Interviewer: The target is a nucleotidyltransferase family protein from Bacteroidota: MTKTEIVSIIADYLSKQPVEWVGVFGSFARNEMRLDSDIDVAVQFKEGAKVSLLDYVRYKQELEELLGKKVDLVSYKYLRPRLKSYIDEDLQIIFRKAA

The starting minibinder is: SDWEDLFAYNLFIVALAIFAKNGLIDAEEDLEELDDDDQYDKVFEKYAEKVIEILKEKGGKLGKKVAEILERFYERFRRR

This is the structural model for those sequences.
């Protein structure tokens, strides 16, 4: 499965959820993936979105089923500032909701 | 690595925000002040046990699974 195919699957799945934008980061974004690497996905949900804990866990699990790889799904809003700075260096936005 | 802890930490904060919104935990002020790494650790120390307890009591089968993830992370956090 190519990076382009993986990005398309992630963007298609998460575009159906109440998201403002979706990005990828880490070794996947840098084209440095190993066979055992996780896919790091950052999501920003729309302000006021009703996303339950069940929904959040479901999104992670369904992405893992679609991709056949582990997915680290993180909410960008709640990242620690140090980790935001680190992630921002290689964050690639793959989907943004039109205004 | 930091990435394994990133998932657990993010899951904790999302759960805390949901419980605060629903009036189960009085944490809205602390959540509004999340602007440095020390505050994240303080918030986790302050609310981790209560979030885990609520997930076990009110979260059903899925809530118990999430509580297990957070318990493993909390045990590693305490050993630091």
């Amino acid at each position: 499965m190519t990076k382009t195919e993986i990005v398309s699957i992630i963007a298609d799945y998460l575009s159906k959820q109440p998201v403002e934008w979706v990005g990828v980061f880490g070794s996947f974004a840098r084209n440095e993936m190993r066979l055992d690497s996780d896919i790091d996905v950052a999501v920003q949900f729309k302000e006021g979105a009703k996303v339950s804990l069940l929904d959040y866990v479901r999104y992670k699990q369904e992405l893992e089923e679609l991709l056949g790889k582990k997915v680290d799904l993180v909410s960008y809003k709640y990242l620690r500032p140090r980790l935001k700075s680190y992630i921002d260096e290689d964050l690639q936005i793959i989907f943004r909701k039109a205004a | 690595s930091d990435w394994e802890d990133l998932f657990a930490y993010n899951l904790f904060i999302v759960a805390l925000a949901i419980f605060a919104k629903n009036g189960l935990i009085d944490a809205e002020e602390d959540l509004e002040e999340l602007d440095d790494d020390d505050q994240y650790d303080k918030v986790f120390e302050k609310y981790a046990e209560k979030v885990i307890e609520i997930l076990k009591e009110k979260g059903g089968k899925l809530g118990k699974k999430v509580a297990e993830i957070l318990e493993r992370f909390y045990e590693r956090f305490r050993r630091r």

Designer: All structures and outcomes here are computed predictions, plausible but unconfirmed by measurement.

Interviewer: The first candidate changes the binder's opening loop and first helix. What does Trp3Tyr/Tyr9His do to the strength of the complex?

Designer: The start has no reliable placement, so its contacts are unknown. The pair is predicted to strengthen the complex, and becomes the incumbent, the design to build on. Tyr3 rests against target Asp40 and Asp72, while His9 grazes target Arg80. Smaller rings may fit more easily, but neither substitution can take the credit alone.

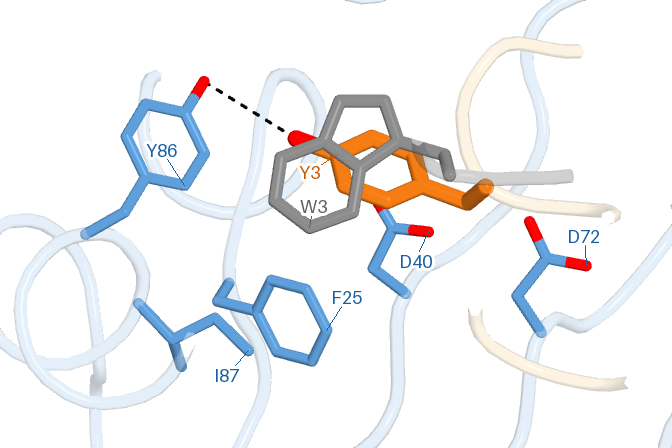
Trp3Tyr by target Phe25, Asp40 and Asp72, with the old side chain gray, the new one orange and target residues blue. These views use one predicted model apiece and draw its polar contacts as dashes; the description keeps to bonds found in a majority of the models.

Interviewer: Is Tyr3Leu, replacing the ring against those two aspartates, better, worse or the same?

Designer: About the same in the prediction, so Tyr3 stays. Leucine finds no lasting contact. Binder Asp37 also loses its salt bridge to target Arg82, and binder Tyr40 its hydrogen bond to the target's Tyr78 backbone. Why these losses cost so little is unclear.

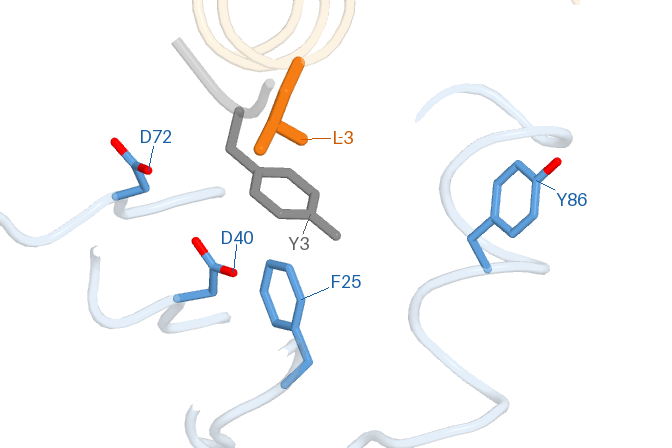
Tyr3Leu with target Phe25, Asp40 and Asp72.

Interviewer: Binder Ile18, in the first helix, lies against target Ser52 and Leu53. Is Ile18Ala a stronger or weaker binder?

Designer: Neither; it is modelled on par with the incumbent and is not kept. Alanine gives up both contacts, suggesting that isoleucine adds little there.

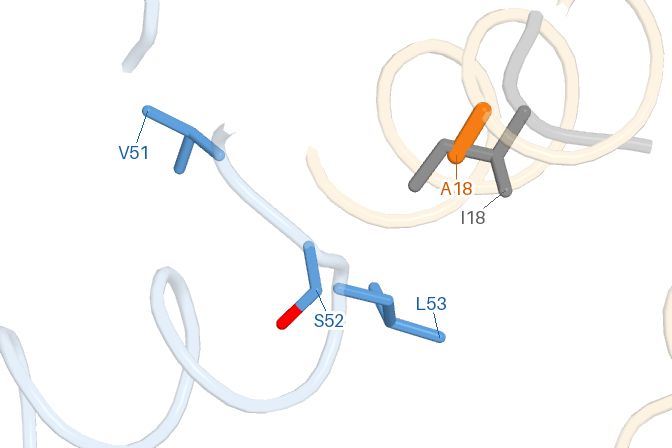
Ile18Ala beside target Val51, Ser52 and Leu53.

Interviewer: Binder Lys65, in the fourth helix, has no stable partner on the target. Is Lys65Tyr likely to harm binding?

Designer: No, it is predicted to be neutral, and lysine stays. The tyrosine reaches target Val57 and binder Val14 meets target Tyr56, but binder Tyr40 loses its bond to the target's Tyr78 backbone. These changes may cancel.

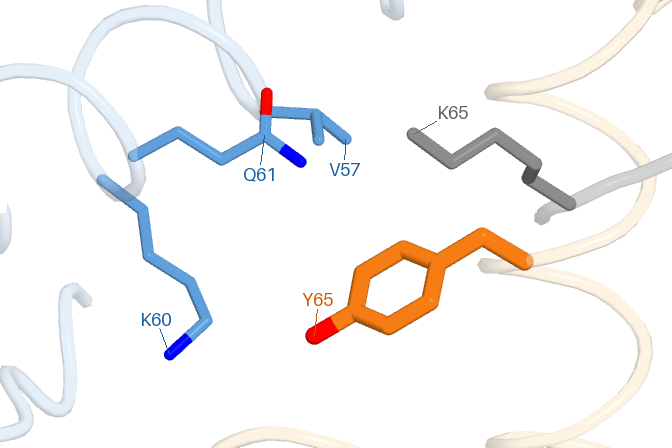
Lys65Tyr with target Val57, Lys60 and Gln61.

Interviewer: Binder His9 grazes target Arg80, and binder Leu11 sits on target Leu53 and Tyr56. What does His9Gln/Leu11Tyr do to affinity?

Designer: Nothing meaningful; predicted affinity holds steady and the incumbent stands. Gln9 hydrogen-bonds to target Arg80 and binder Phe7 meets target Asp72, while Tyr11 keeps only target Tyr56. Losing the leucine contact may offset the gains.

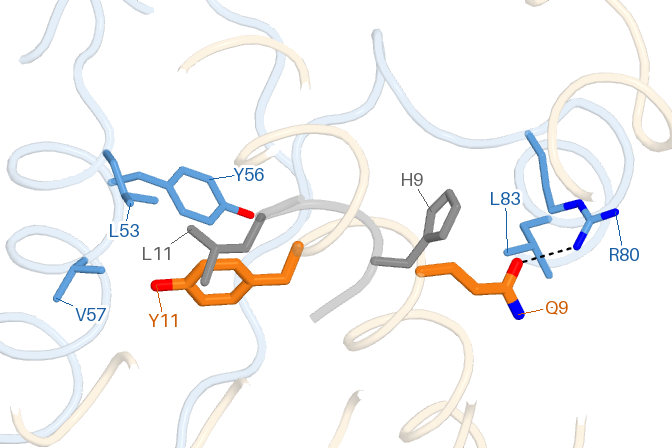
His9Gln/Leu11Tyr with target Leu53, Tyr56 and Arg80.

Interviewer: Binder Ile13 leans on target Tyr78, and Asp36, in a binder loop, brushes target Pro81. What does Ile13Glu/Asp36Pro do to the complex?

Designer: It is predicted to weaken it, and is dropped. The binder no longer settles into a credible position. A charge replacing a hydrophobic contact could be responsible, as could proline's constraint on the loop.

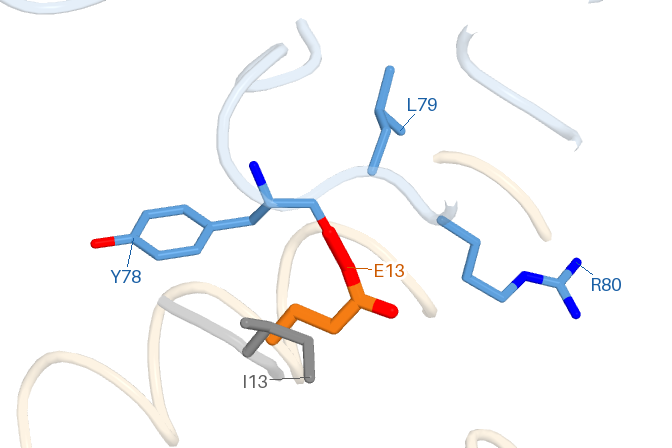
Ile13Glu with target Tyr78, Leu79 and Arg80.

Interviewer: Is Asp36Asn, at that light contact with target Pro81, better, worse or the same?

Designer: The same, as computed, so aspartate remains. Asparagine brushes the proline too, while binder Phe7 gains target Leu73 and binder Ile18 loses target Ser52. The negative charge at position 36 seems dispensable.

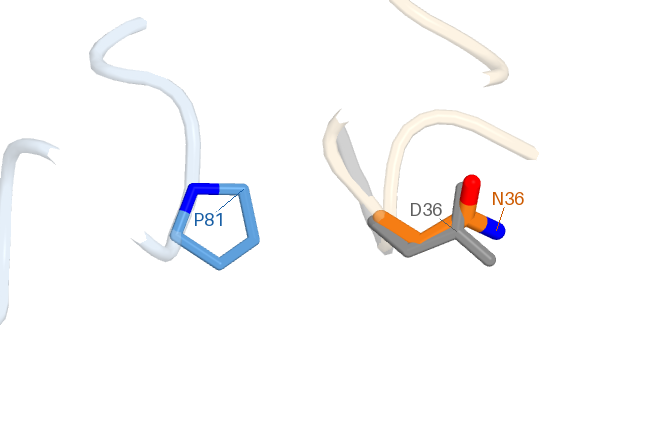
Asp36Asn beside target Pro81.

Interviewer: And is Asp36Pro alone, in the same spot, a stronger or weaker binder?

Designer: Weaker, the prediction says, with no dependable placement, and it is discarded. Since asparagine is tolerated, the likely problem is proline's restricted backbone or missing amide hydrogen. Proline alone could account for the earlier pair's result, leaving the effect of Ile13Glu unknown.

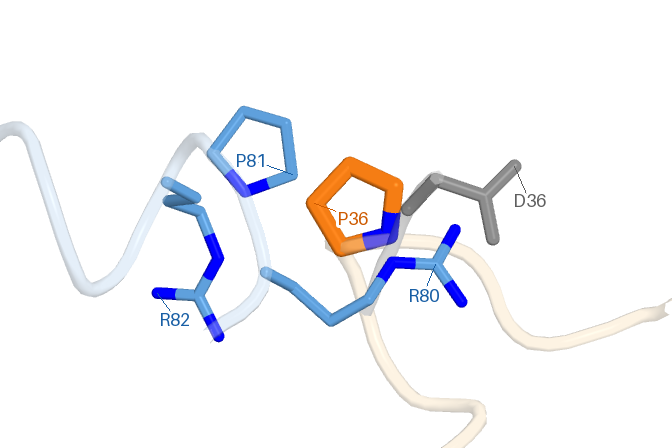
Asp36Pro with target Arg80, Pro81 and Arg82.

Interviewer: Binder Tyr3 contacts target Asp40 and Asp72, while Leu55, in the binder's third helix, skims target Leu53. Is Tyr3Phe/Leu55Phe likely to be harmful?

Designer: Yes, it is expected to harm binding and is set aside. No trustworthy arrangement emerges. Leucine at position 3 also lacks a hydroxyl and is tolerated, so crowding from Phe55 is plausible, though the pair doesn't separate the causes.

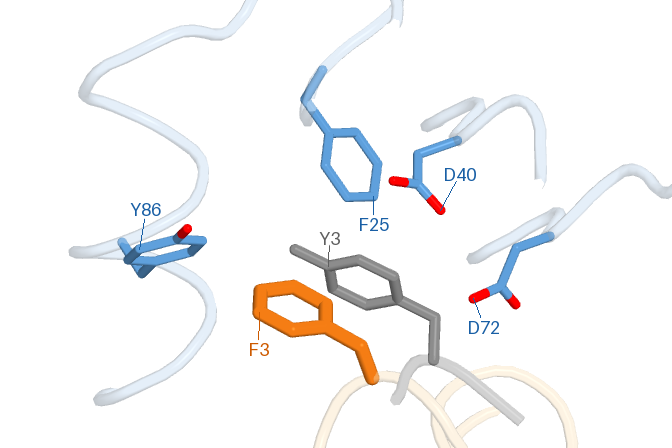
Tyr3Phe with target Phe25, Asp40 and Asp72.

Interviewer: Binder Asn10 hydrogen-bonds to the target's Tyr56 and Ser75 backbone, and nestles against its Val74 and Ser75. Binder Leu11 covers target Leu53 and Tyr56. What does Asn10Met/Leu11Ala do to affinity?

Designer: It lowers predicted affinity, so the incumbent stays. The binder cannot be placed with confidence. Methionine cannot reproduce those hydrogen bonds and alanine offers much less hydrophobic surface; either loss might matter.

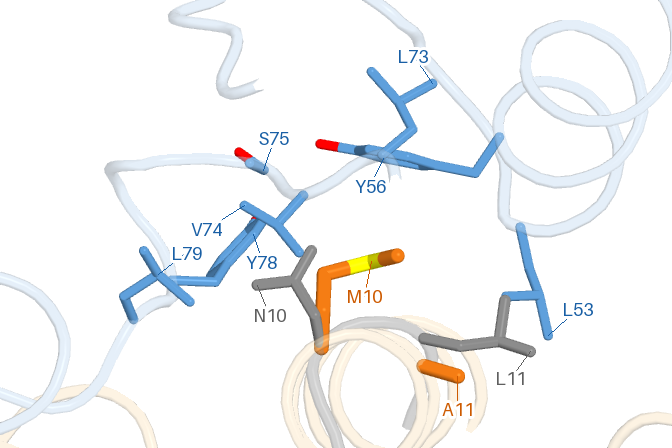
Asn10Met/Leu11Ala with target Leu53, Tyr56, Val74 and Ser75.

Interviewer: Val66, in the binder's fourth helix, only just reaches target Leu53 and Val57. Is Val66Ile stronger or weaker?

Designer: Neither; modelled binding is about level, and valine is retained. Isoleucine's extra carbon makes fuller contact with both residues, apparently too small a gain to matter.

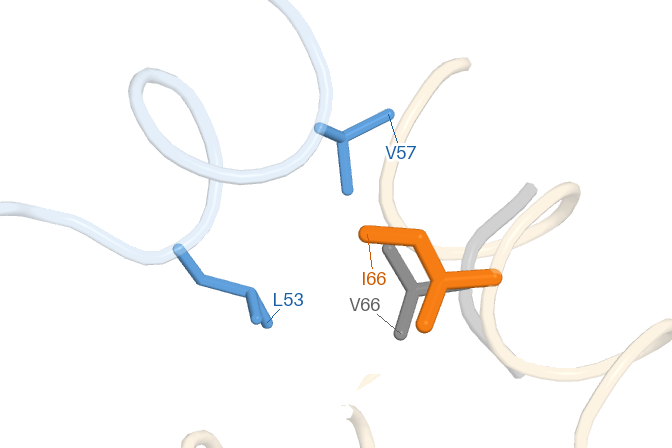
Val66Ile with target Leu53 and Val57.

Interviewer: Back at the isoleucine against target Ser52 and Leu53, is Ile18Phe likely to harm binding?

Designer: No, it is expected to be neutral, and isn't adopted. The ring keeps target Ser52 but loses Leu53, while binder Val14 gains target Tyr56. More hydrophobic bulk alone seems to offer nothing here.

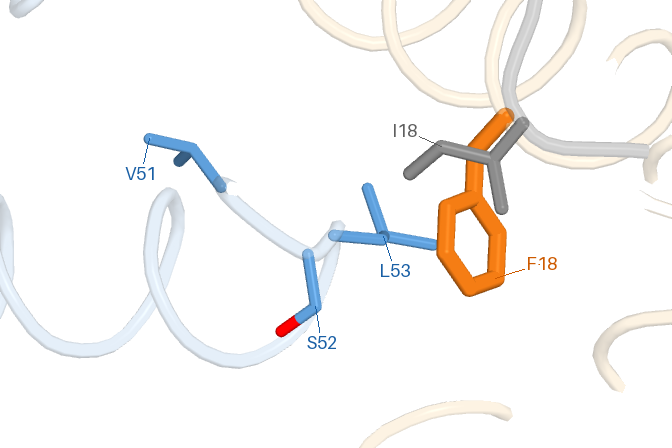
Ile18Phe beside target Val51, Ser52 and Leu53.

Interviewer: Binder Asn10 engages target Tyr56, Val74 and Ser75, and Leu62, in the binder's fourth helix, rests on target Leu54 and Val57. What does Asn10Ser/Leu62Met do to affinity?

Designer: Computed affinity holds steady, so neither is carried forward. Serine preserves both hydrogen bonds and the target Val74 contact, and methionine keeps leucine's partners, which may explain the tolerance. Elsewhere, binder Tyr3 gains target Leu83, binder Asp37 loses its salt bridge to target Arg82, and the binder's Arg80 approaches the target's like-charged Arg80.

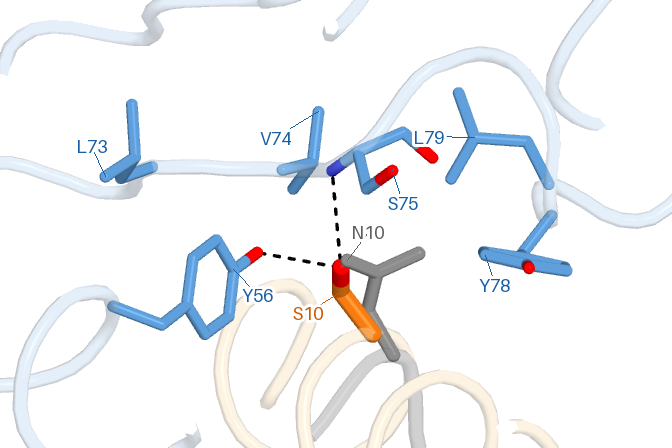
Asn10Ser with target Tyr56, Val74 and Ser75.

Interviewer: Glu4, early in the binder's first helix, has a glancing contact with target Lys70. What does Glu4Tyr do to the strength of the complex?

Designer: Nothing notable is predicted, and glutamate stays. Tyrosine finds no consistent partner, so this position probably contributes little.

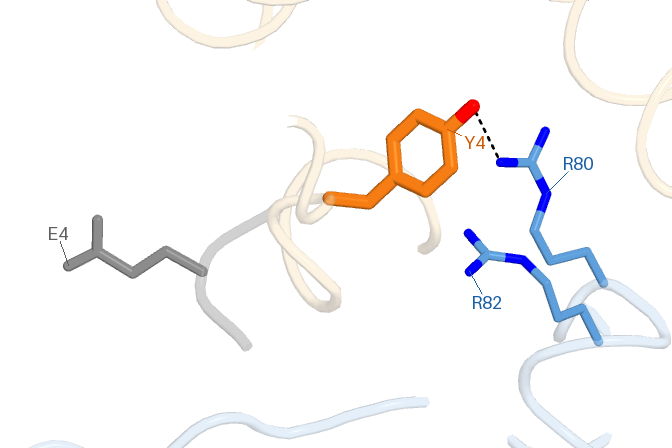
Glu4Tyr with target Arg80 and Arg82, the old binder overlaid on the new pose.

Interviewer: What does Ile18Tyr, again at the contact with target Ser52 and Leu53, do to affinity?

Designer: It raises predicted affinity and becomes the incumbent. Tyrosine holds both contacts, and binder Val14 shifts from target Tyr78 to Tyr56. As phenylalanine brings no gain, the hydroxyl may suit this partly polar site, although no hydrogen bond appears to confirm that.

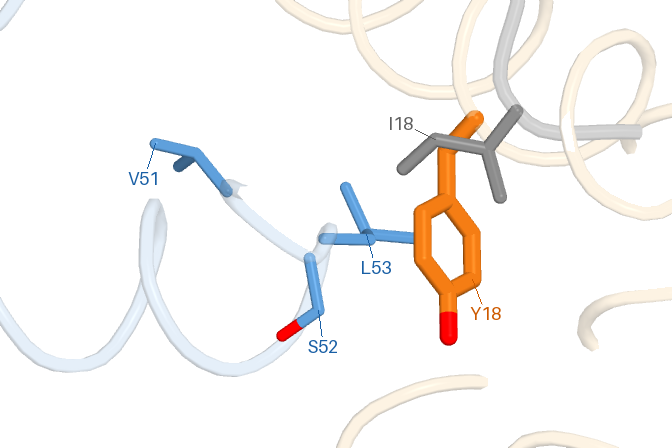
Ile18Tyr beside target Val51, Ser52 and Leu53.

Interviewer: Leu6, in the binder's first helix, presses on target Phe25 and Val74. What does Leu6Glu do to the complex?

Designer: It is predicted to strengthen it greatly, making this the new incumbent. Glu6 lies against target Leu83, while binder Phe7 leaves target Lys60 for Phe25, Asp72 and Val74. Binder Asn10 loses its hydrogen bond to target Tyr56 and its packing against Ser75. Glutamate shows no salt bridge, so the benefit may come from vacating a hydrophobic patch that the neighbouring phenylalanine fills better.

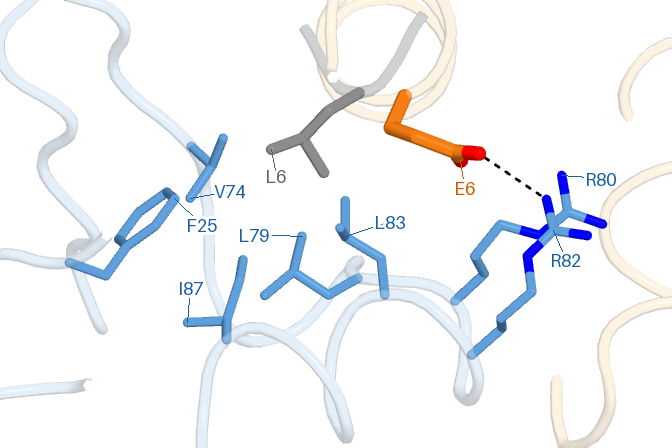
Leu6Glu with target Phe25, Val74 and Leu83.

Interviewer: Binder Tyr18 sits on target Ser52 and Leu53, and binder Leu62 on target Leu54 and Val57. Is Tyr18Asp/Leu62Met better, worse or the same?

Designer: Better, by prediction, and both are kept. Asp18 retains its neighbours and adds a hydrogen bond to the target's Leu53 backbone. Met62 extends its contacts to target Leu53, and binder Tyr40 bonds to the target's Tyr78 backbone. Aspartate suits the exposed amides at the start of a helix, where that leucine sits. Leu62Met also appears in a neutral pair, which hints at Asp18, but neither is tested alone.

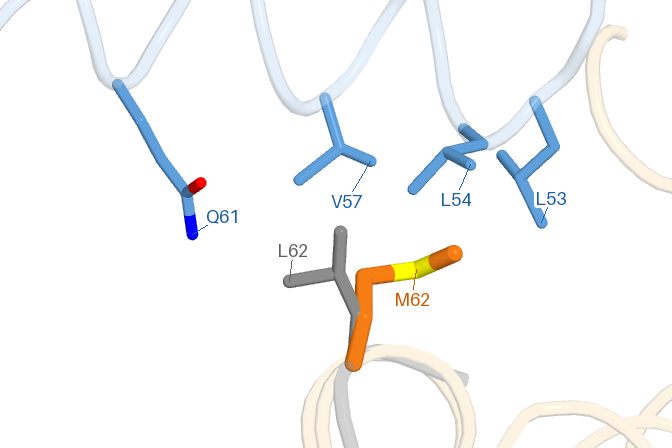
Leu62Met with target Leu53, Leu54 and Val57.

Interviewer: Which design comes out best overall?

Designer: The one carrying Trp3Tyr/Leu6Glu/Tyr9His/Ile18Asp/Leu62Met. It has a confidently modelled interface and is predicted to bind far better than the start: SDYEDEFAHNLFIVALADFAKNGLIDAEEDLEELDDDDQYDKVFEKYAEKVIEILKEKGGKMGKKVAEILERFYERFRRR

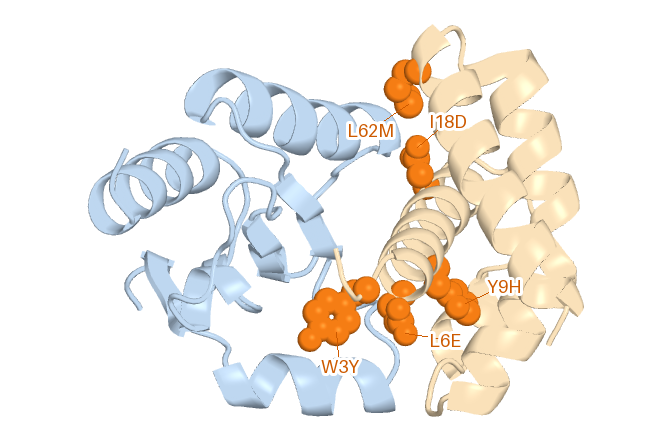
The final complex, with the target pale blue, the binder pale orange and side chains that differ from the start as orange spheres.

Interviewer: What does this target want from a binder?

Designer: The predictions favor hydrophobic cover on two patches. On one, binder Phe7 meets target Phe25 and Val74, flanked by binder Tyr3 and Glu6 on target Leu83; glutamate at position 6 is much preferred to leucine. On the other, binder Leu11, Val14, Ala15 and Met62 cover the target helix bearing Leu53, Leu54, Tyr56 and Val57.

They also favor polar groups that reach the target's backbone: aspartate at binder position 18 for Leu53, a small hydrogen-bonding side chain such as asparagine or serine at 10 for Ser75, and tyrosine at 40 for Tyr78 and Leu79. Binder Asp37 and Asp41 form salt bridges with target Arg80, though they and Tyr40 are never varied.

The predictions argue against proline at binder position 36 and, less specifically, against stripping the hydrogen bonds at 10 together with the bulk at 11, or pairing phenylalanines at 3 and 55. Simply adding bulk at 4, 65 or 66 brings no expected gain.